Client: What is the target, and where does the binder sit?

Consultant: It is a Ppx/GppA phosphatase C-terminal domain-containing protein from Actinomycetota. The modelled site consists of a helix bearing both hydrophobic and acidic side chains, the strand that follows it, and a few nearby residues, mostly in loops.

Client: The target sequence is: MSPPSPHHRHSYYVIRNSDLLSGFTDREIELIALIARYHRKGLPRATHPEFAALPKADQRLVRACAGLLRICIGLDRTHDARVAAIEVQADDGLLTVTAVPRDGVDIGLELFSAAERTDLLTEALDLTVQVAGAT

My starting binder is a nanobody with this sequence: QVQLVESGGGLVQPGGSLRLSCAASGFTISGYIMNWYRQVPGQGLEWVTSIDVNGKTFYADSVKGRFTVSRDNPKSTVSLQMNSLKPEDTGVYYCMAQATRPSQESHWGQGTQVTVSS

Here is the predicted structure of the unmutated complex.
Amino acid sequence: MSPPSPHHRHSYYVIRNSDLLSGFTDREIELIALIARYHRKGLPRATHPEFAALPKADQRLVRACAGLLRICIGLDRTHDARVAAIEVQADDGLLTVTAVPRDGVDIGLELFSAAERTDLLTEALDLTVQVAGAT
Amino acid sequence: QVQLVESGGGLVQPGGSLRLSCAASGFTISGYIMNWYRQVPGQGLEWVTSIDVNGKTFYADSVKGRFTVSRDNPKSTVSLQMNSLKPEDTGVYYCMAQATRPSQESHWGQGTQVTVSS
């Protein structure tokens, strides 16, 4: 029986121990596993040994990818694929994540949820991150 | 208890001005990016402006040159000066404290109504 908590660490161990990723290097598997661990609300911290052992460039990559994934999870809050596409633009300290809805679909709840999930990407990039709907 | 409370909304004629205020209690705003969003009738939630922890400001193209955001960290307030108001500025304006670290929580206000009509 799996331990009951925490669920985000469970994803790490499943990925790390999977035979399905045999075409990736050990480094690539570790990065994928850490991104899966940290896309939920939890800090990739210096006290986490697997994260702390990474070179600084890989630490930044893990934080940025997990941060973007947290936003994307908010954009698919209803699991109905209401967002058809994402566009990203960076300009002068601002990162804009623009969600493009499917035709005739309201994505207000998705935008609200995604706007609350920008913290890790903001920290990783040292940018102001905002989420907007396409006009 | 953490709260953001907006005030200053109302009815104004086109070309008029309003000043919105957002008061925070139960936390300090100094580590947060402070935002204004608006819910426009018949449209979704729209980002209006941000002011970051260092006081750098960002504006949606639709409000540049007309709106000015400011923050007063000791008083835990954010203000939005809205000039040259247009009917398309009508909506419910929300103050939002955006977390900049995963250890923080983001907070939304309840909103204040702005109506621009003849």
């Amino acid at each position: 029986m799996s331990p009951p908590s925490p669920h985000h660490r469970h994803s790490y161990y499943v990925i790390r121990n999977s035979d399905l990723l045999s075409g990736f290097t050990d480094r690539e598997i570790e990065l994928i596993a850490l991104i899966a661990r940290y896309h939920r609300k939890g800090l990739p911290r210096a006290t986490h040994p697997e994260f702390a052992a990474l070179p600084k460039a890989d630490q930044r990559l893990v934080r940025a990818c997990a941060g973007l994934l947290r936003i994307c999870i908010g954009l698919d809050r209803t699991h109905d694929a209401r967002v058809a596409a994402i566009e990203v633009q960076a300009d002068d300290g601002l990162l804009t994540v623009t969600a493009v809805p499917r035709d005739g679909v309201d994505i207000g709840l998705e935008l609200f949820s995604a706007a609350e999930r920008t913290d890790l990407l903001t920290e990783a990039l040292d940018l102001t991150v905002q989420v907007a709907g396409a006009t | 208890q953490v709260q953001l409370v907006e005030s200053g909304g109302g009815l104004v004629q086109p070309g008029g001005s309003l000043r919105l205020s957002c008061a925070a209690s139960g936390f300090t705003i100094s580590g947060y990016i402070m935002n204004w969003y608006r819910q426009v009738p018949g449209q979704g939630l729209e980002w209006v402006t941000s002011i970051d922890v260092n006081g750098k400001t960002f504006y949606a193209d639709s409000v540049k040159g007309r709106f000015t955001v400011s923050r007063d960290n000791p008083k835990s307030t954010v203000s939005l000066q809205m000039n040259s108001l247009k009917p398309e500025d009508t909506g419910v304006y929300y103050c939002m404290a955006q977390a900049t670290r995963p250890s923080q929580e983001s907070h939304w206000g309840q909103g204040t109504q702005v109506t621009v009509s003849s």

Consultant: Numbering runs sequentially along each chain, with no antibody scheme. All the structures and outcomes here are computed, and none has been checked by experiment.

Client: The first step is Thr100→Pro/Arg101→Ser/Ser106→Phe, in the binder's CDR3. How does it fare?

Consultant: It is strongly disfavored by the calculation. Originally, Thr100 rests against target Thr122, Arg101 grazes target Asp119 and Glu123, and Ser106 lies against target Glu116. The variant has no reliable placement, and no single edit can be blamed. The starting design remains the parent sequence, the one we build on.

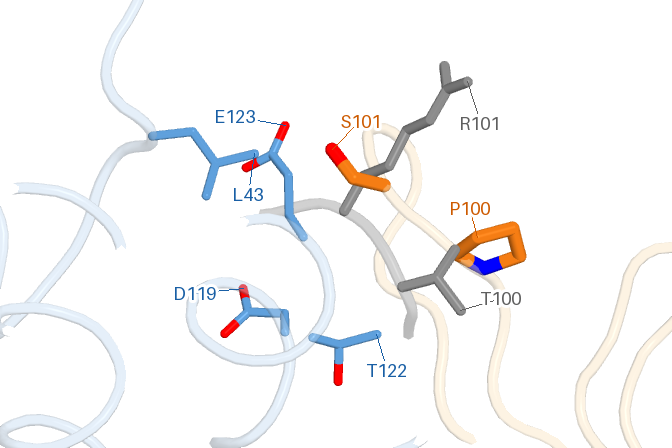
Thr100→Pro/Arg101→Ser near target Leu43, Asp119, Thr122 and Glu123, with old side chains gray, new ones orange and target residues blue. Dashes in these pictures mark polar contacts in a single prediction; some don't hold up in repeat predictions, and the text doesn't count them.

Client: What about Pro102→Thr, in the same loop?

Consultant: That is predicted to be neutral, and it is not kept. Proline touches target Leu43 and Leu120. Threonine retains both, adds target Asp119, and hydrogen-bonds to target Glu123 through backbone and side chain. Meanwhile binder Ser106 loses target Glu116, which may offset the gains.

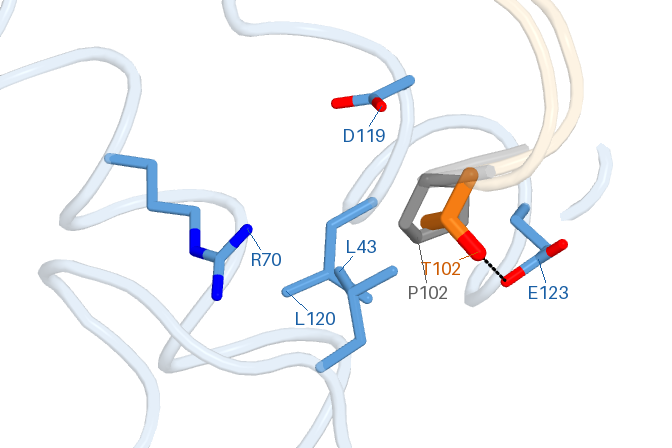
Pro102→Thr with target Leu43, Asp119, Leu120 and Glu123.

Client: And Ser50→Asp/Pro102→Ala/Ser106→Thr, spanning CDR2 and CDR3?

Consultant: The calculation strongly disfavors it. In the parent sequence, Ser50 just brushes target Thr128, while Pro102 and Ser106 lean on the target helix. With all three replaced, no convincing complex emerges, and their effects cannot be separated.

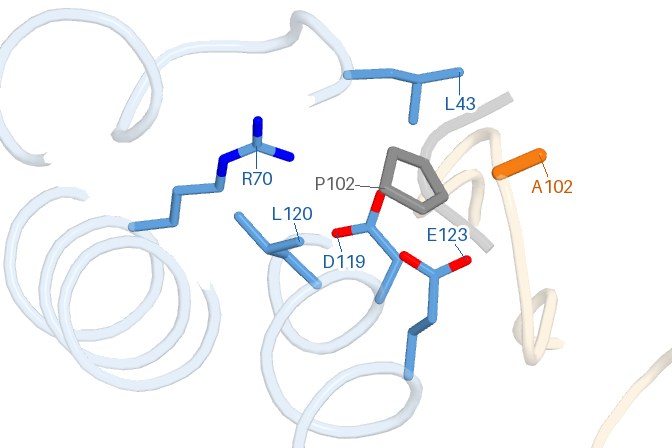
Pro102→Ala, laid onto the earlier design's pose, near target Leu43, Asp119, Leu120 and Glu123.

Client: What does Ser50→Leu do?

Consultant: It is predicted to be beneficial. Where serine hardly reaches the target strand, leucine packs against its Thr128 and Gln130, probably filling spare room with a larger nonpolar side chain. Elsewhere, binder Met96 gains target Glu116, and binder Phe58 loses target Gly93 and Thr128. Leu50 joins the parent sequence.

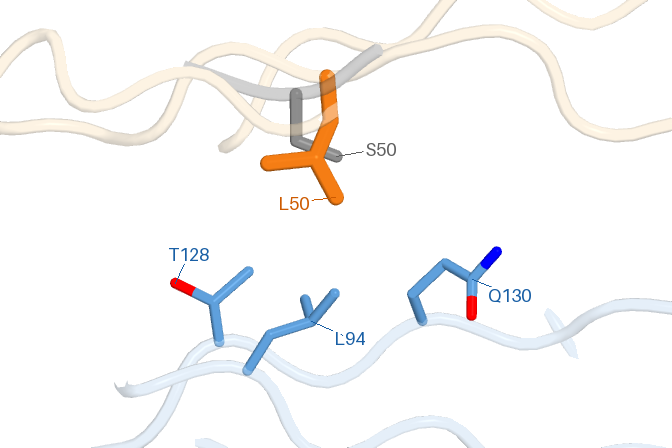
Ser50→Leu with target Leu94, Thr128 and Gln130.

Client: How about Ser103→Leu, in CDR3?

Consultant: This step is disfavored by the calculation. Leucine turns serine's glancing contact with target Leu43 into real packing, and binder Trp47 gains target Ala132. However, binder Pro102 comes away from target Leu120, so the extra bulk may shift the loop at its neighbor's expense.

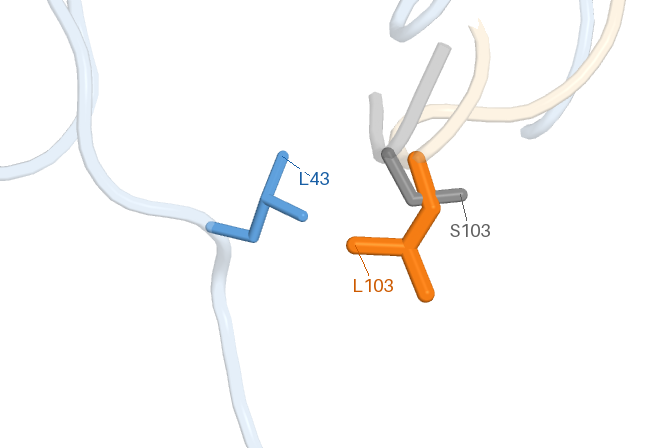
Ser103→Leu beside target Leu43.

Client: And Thr100→Tyr?

Consultant: It is predicted to be strongly deleterious. Tyrosine sits against target Thr122 just as threonine does. Binder Phe58 gains target Asp92, while Pro102 again loses target Leu120. The ring may be too large here, though these contact changes hardly explain so big a drop.

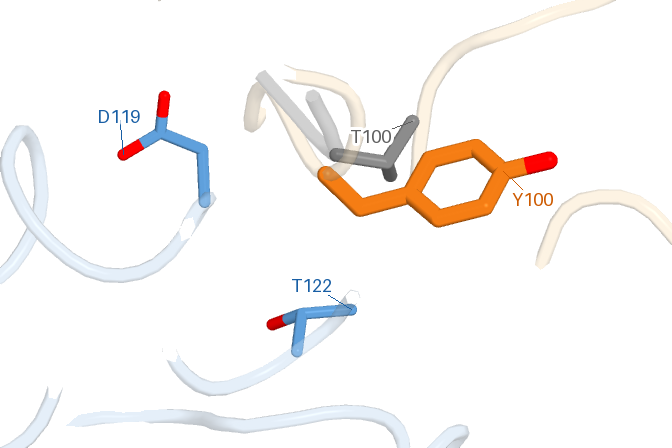
Thr100→Tyr with target Asp119 and Thr122.

Client: What happens with Ser106→Gly?

Consultant: The calculation disfavors it. Serine lies against target Glu116, whereas glycine has no lasting contact. Removing the side chain probably costs that packing and may also loosen CDR3.

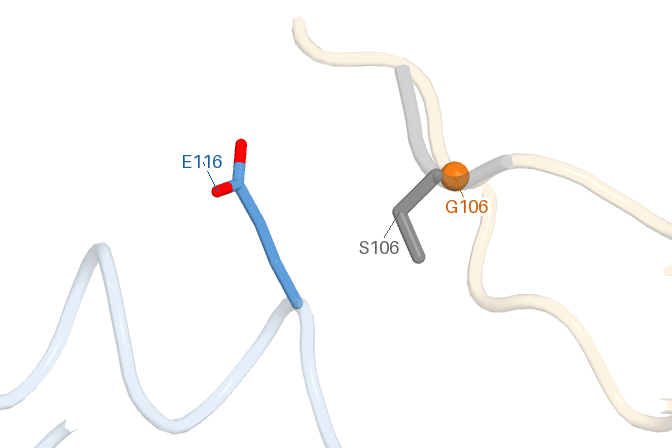
Ser106→Gly beside target Glu116.

Client: And Ser103→Ile?

Consultant: That edit is predicted to be deleterious. Serine's light touch on target Leu43 disappears, and isoleucine finds no steady partner. Both hydrophobic replacements fare worse whether or not they reach Leu43, suggesting that a small polar residue suits this loop position.

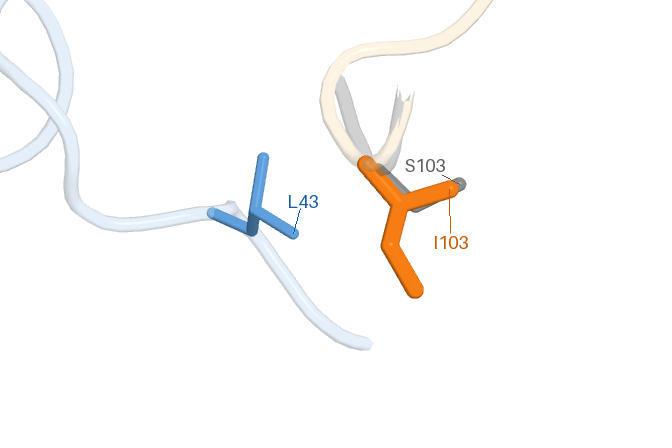
Ser103→Ile beside target Leu43.

Client: What of Val53→Lys/Phe58→Tyr/Glu105→Asn?

Consultant: The combination is favored by the calculation. In CDR2, Tyr58 keeps phenylalanine's packing against target Leu94 and adds a hydrogen bond to the backbone of target Asp92, presumably through its hydroxyl. Binder positions 53 and 105 have no steady contact just before or after this step, although Glu105 pairs with target Lys41 in the starting design. The new bond is a plausible cause, but no variant isolates it. All three edits enter the parent sequence.

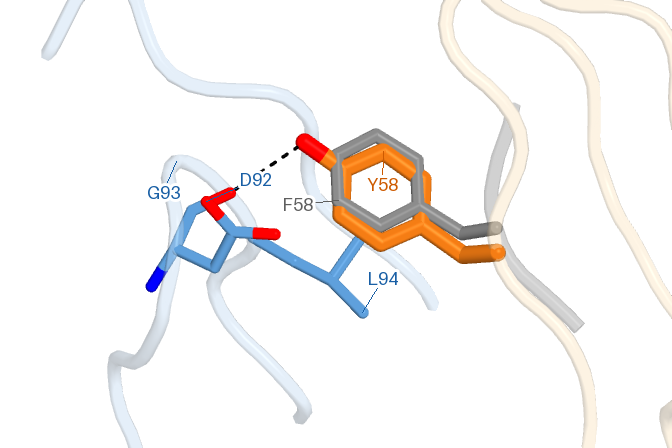
Phe58→Tyr with target Asp92, Gly93 and Leu94.

Client: How does Leu50→Thr compare?

Consultant: It is heavily disfavored by the calculation. Threonine only skims target Thr128 and Gln130, where leucine fits closely. Binder Tyr58 also loses its bond to target Asp92, and binder Met96 loses target Glu116. A new hydrogen bond from binder Asn105 to target Lys41 does not compensate. Leucine's reach seems to help seat the wider interface.

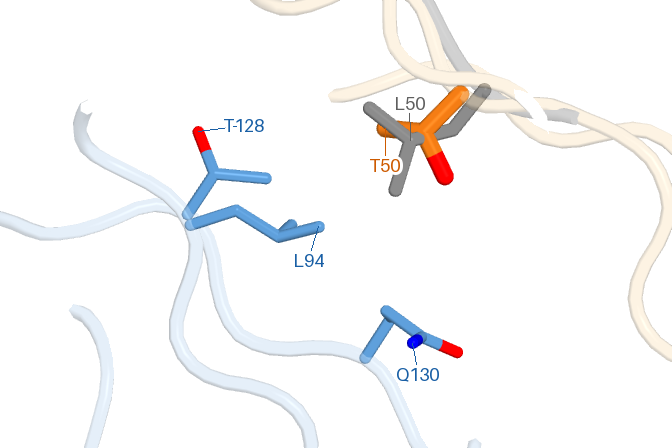
Leu50→Thr with target Leu94, Thr128 and Gln130.

Client: And Leu50→Arg/Asp52→Ser/Lys56→Arg, all in CDR2?

Consultant: Together they are predicted to be highly deleterious. In the parent sequence, Leu50 covers the target strand, Asp52 grazes target Thr128, and Lys56 holds target Asp92 by a salt bridge and a hydrogen bond to its backbone. The variant cannot be placed with confidence, and this step alone does not show which edit matters.

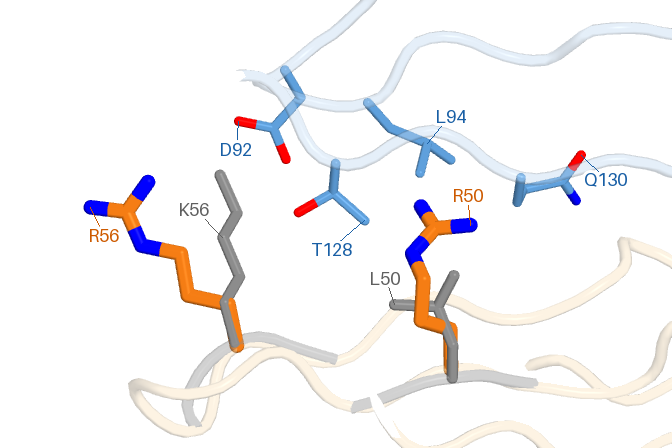
Leu50→Arg/Lys56→Arg, laid onto the earlier design's pose, with target Asp92, Leu94, Thr128 and Gln130.

Client: What about Met96→Asn/Gln98→Asp/Thr100→Asn, in CDR3?

Consultant: The calculation disfavors this by a wide margin. Met96 normally lies on target Ala115 and Glu116, Gln98 hydrogen-bonds to target Thr118 and the Val129 backbone, and Thr100 meets target Thr122. No dependable arrangement remains afterward. Asparagine lacks methionine's nonpolar length, and aspartate cannot donate hydrogen bonds as glutamine does, but each edit's share is unknown.

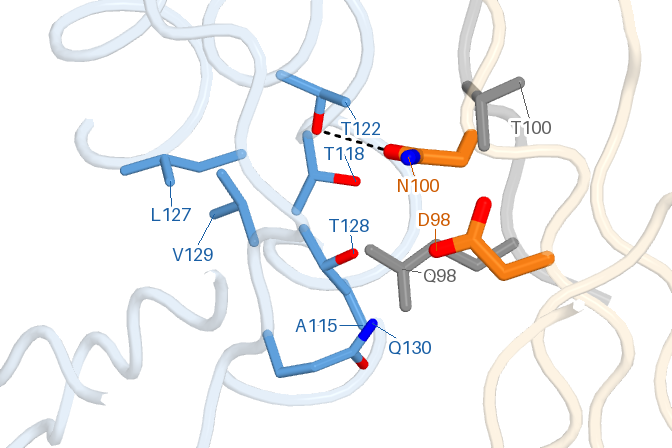
Gln98→Asp/Thr100→Asn with target Ala115, Thr118, Thr122 and Val129.

Client: And Leu50→Arg by itself?

Consultant: It is predicted to be strongly deleterious. Leucine's fit against target Thr128 and Gln130 gives way to an uncertain placement of the whole binder. A long, charged side chain is probably hard to bury there. This edit could suffice to explain the earlier CDR2 triple, so the edits at binder positions 52 and 56 remain unjudged.

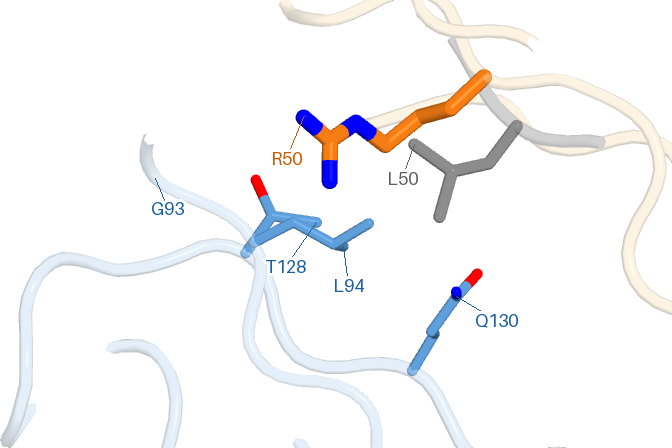
Leu50→Arg with target Gly93, Leu94, Thr128 and Gln130.

Client: How does Asn54→Lys, in CDR2, turn out?

Consultant: It is predicted to be neutral. Neither side chain holds a target contact, which may be why the added charge matters little. Binder Asn105 picks up a hydrogen bond to target Lys41 without evident benefit, and the parent sequence keeps Asn54.

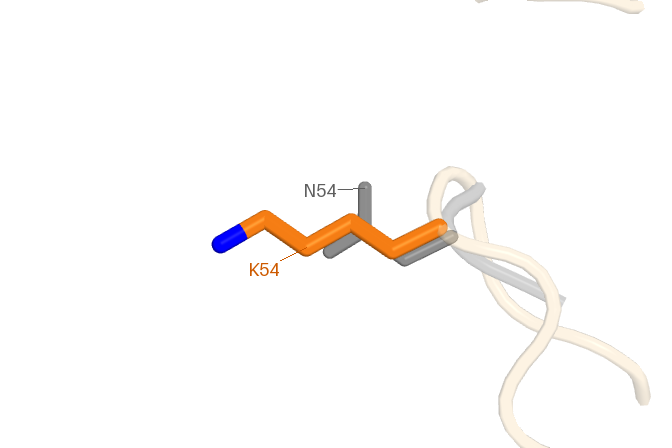
Asn54→Lys, with no target residue close enough to be drawn.

Client: And Ile33→Thr, in CDR1?

Consultant: The calculation favors it, and Thr33 is carried forward. Isoleucine presses against target Thr128, while threonine only brushes it, so the contacts do not explain the gain. A smaller, more polar residue might ease crowding around Thr128, which binder Leu50 also touches.

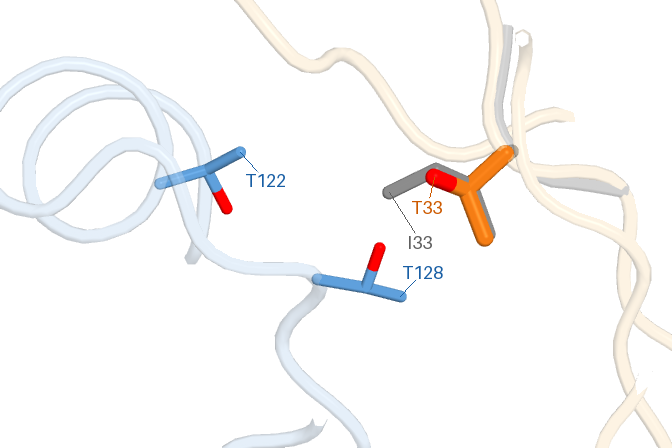
Ile33→Thr with target Thr122 and Thr128.

Client: What does Ser106→Asp do?

Consultant: It is strongly disfavored by the calculation, so Ser106 stays. Serine rests on target Glu116, but with aspartate the binder finds no trustworthy position. Repulsion between the two carboxylates is a likely reason.

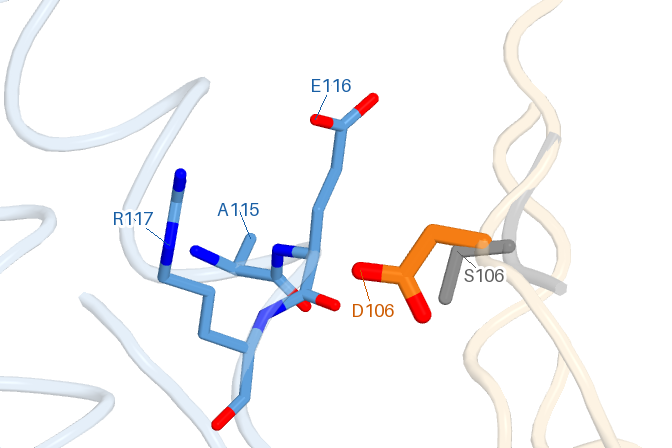
Ser106→Asp, laid onto the earlier design's pose, with target Ala115, Glu116 and Arg117.

Client: Which design is best overall?

Consultant: The one carrying Ile33→Thr/Ser50→Leu/Val53→Lys/Phe58→Tyr/Glu105→Asn. The calculation greatly favors it over the start and models its interface confidently. Its sequence is: QVQLVESGGGLVQPGGSLRLSCAASGFTISGYTMNWYRQVPGQGLEWVTLIDKNGKTYYADSVKGRFTVSRDNPKSTVSLQMNSLKPEDTGVYYCMAQATRPSQNSHWGQGTQVTVSS

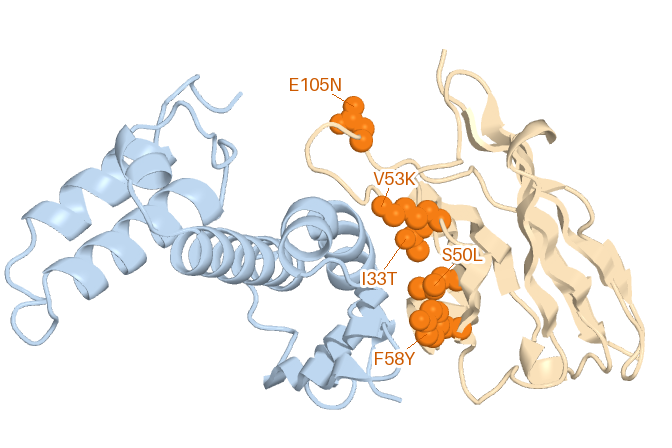
The whole final complex, with the target pale blue, the binder pale orange and side chains that differ from the start as orange spheres.

Client: So what does this target want from a binder?

Consultant: Over target Thr128 and Gln130, the predictions favor a nonpolar side chain with enough reach at binder position 50: leucine beats serine, threonine and arginine. Nearby, they prefer threonine to isoleucine at 33. Around target Asp92, the favored design offers a positive charge from Lys56 and an aromatic hydrogen-bond donor in Tyr58.

Along the target helix, it uses nonpolar Met96, hydrogen-bonding Gln98, compact Thr100 and Pro102, and small, uncharged Ser106, with threonine tolerated at 102. Positions 56, 58, 96 and 98 change only alongside others, so their needs are less certain. The final model also has binder Asp52 bonding to target Thr128, Tyr37 bonding to the backbone of target Val131, Trp47 against target Gln130 and Ala132, and Trp108 against target Phe112 and Glu116.

The predictions argue against tyrosine at binder position 100, bulky aliphatic residues at 103, and glycine or aspartate at 106. They do not reliably reward extra contacts, particularly when an existing one is lost in exchange.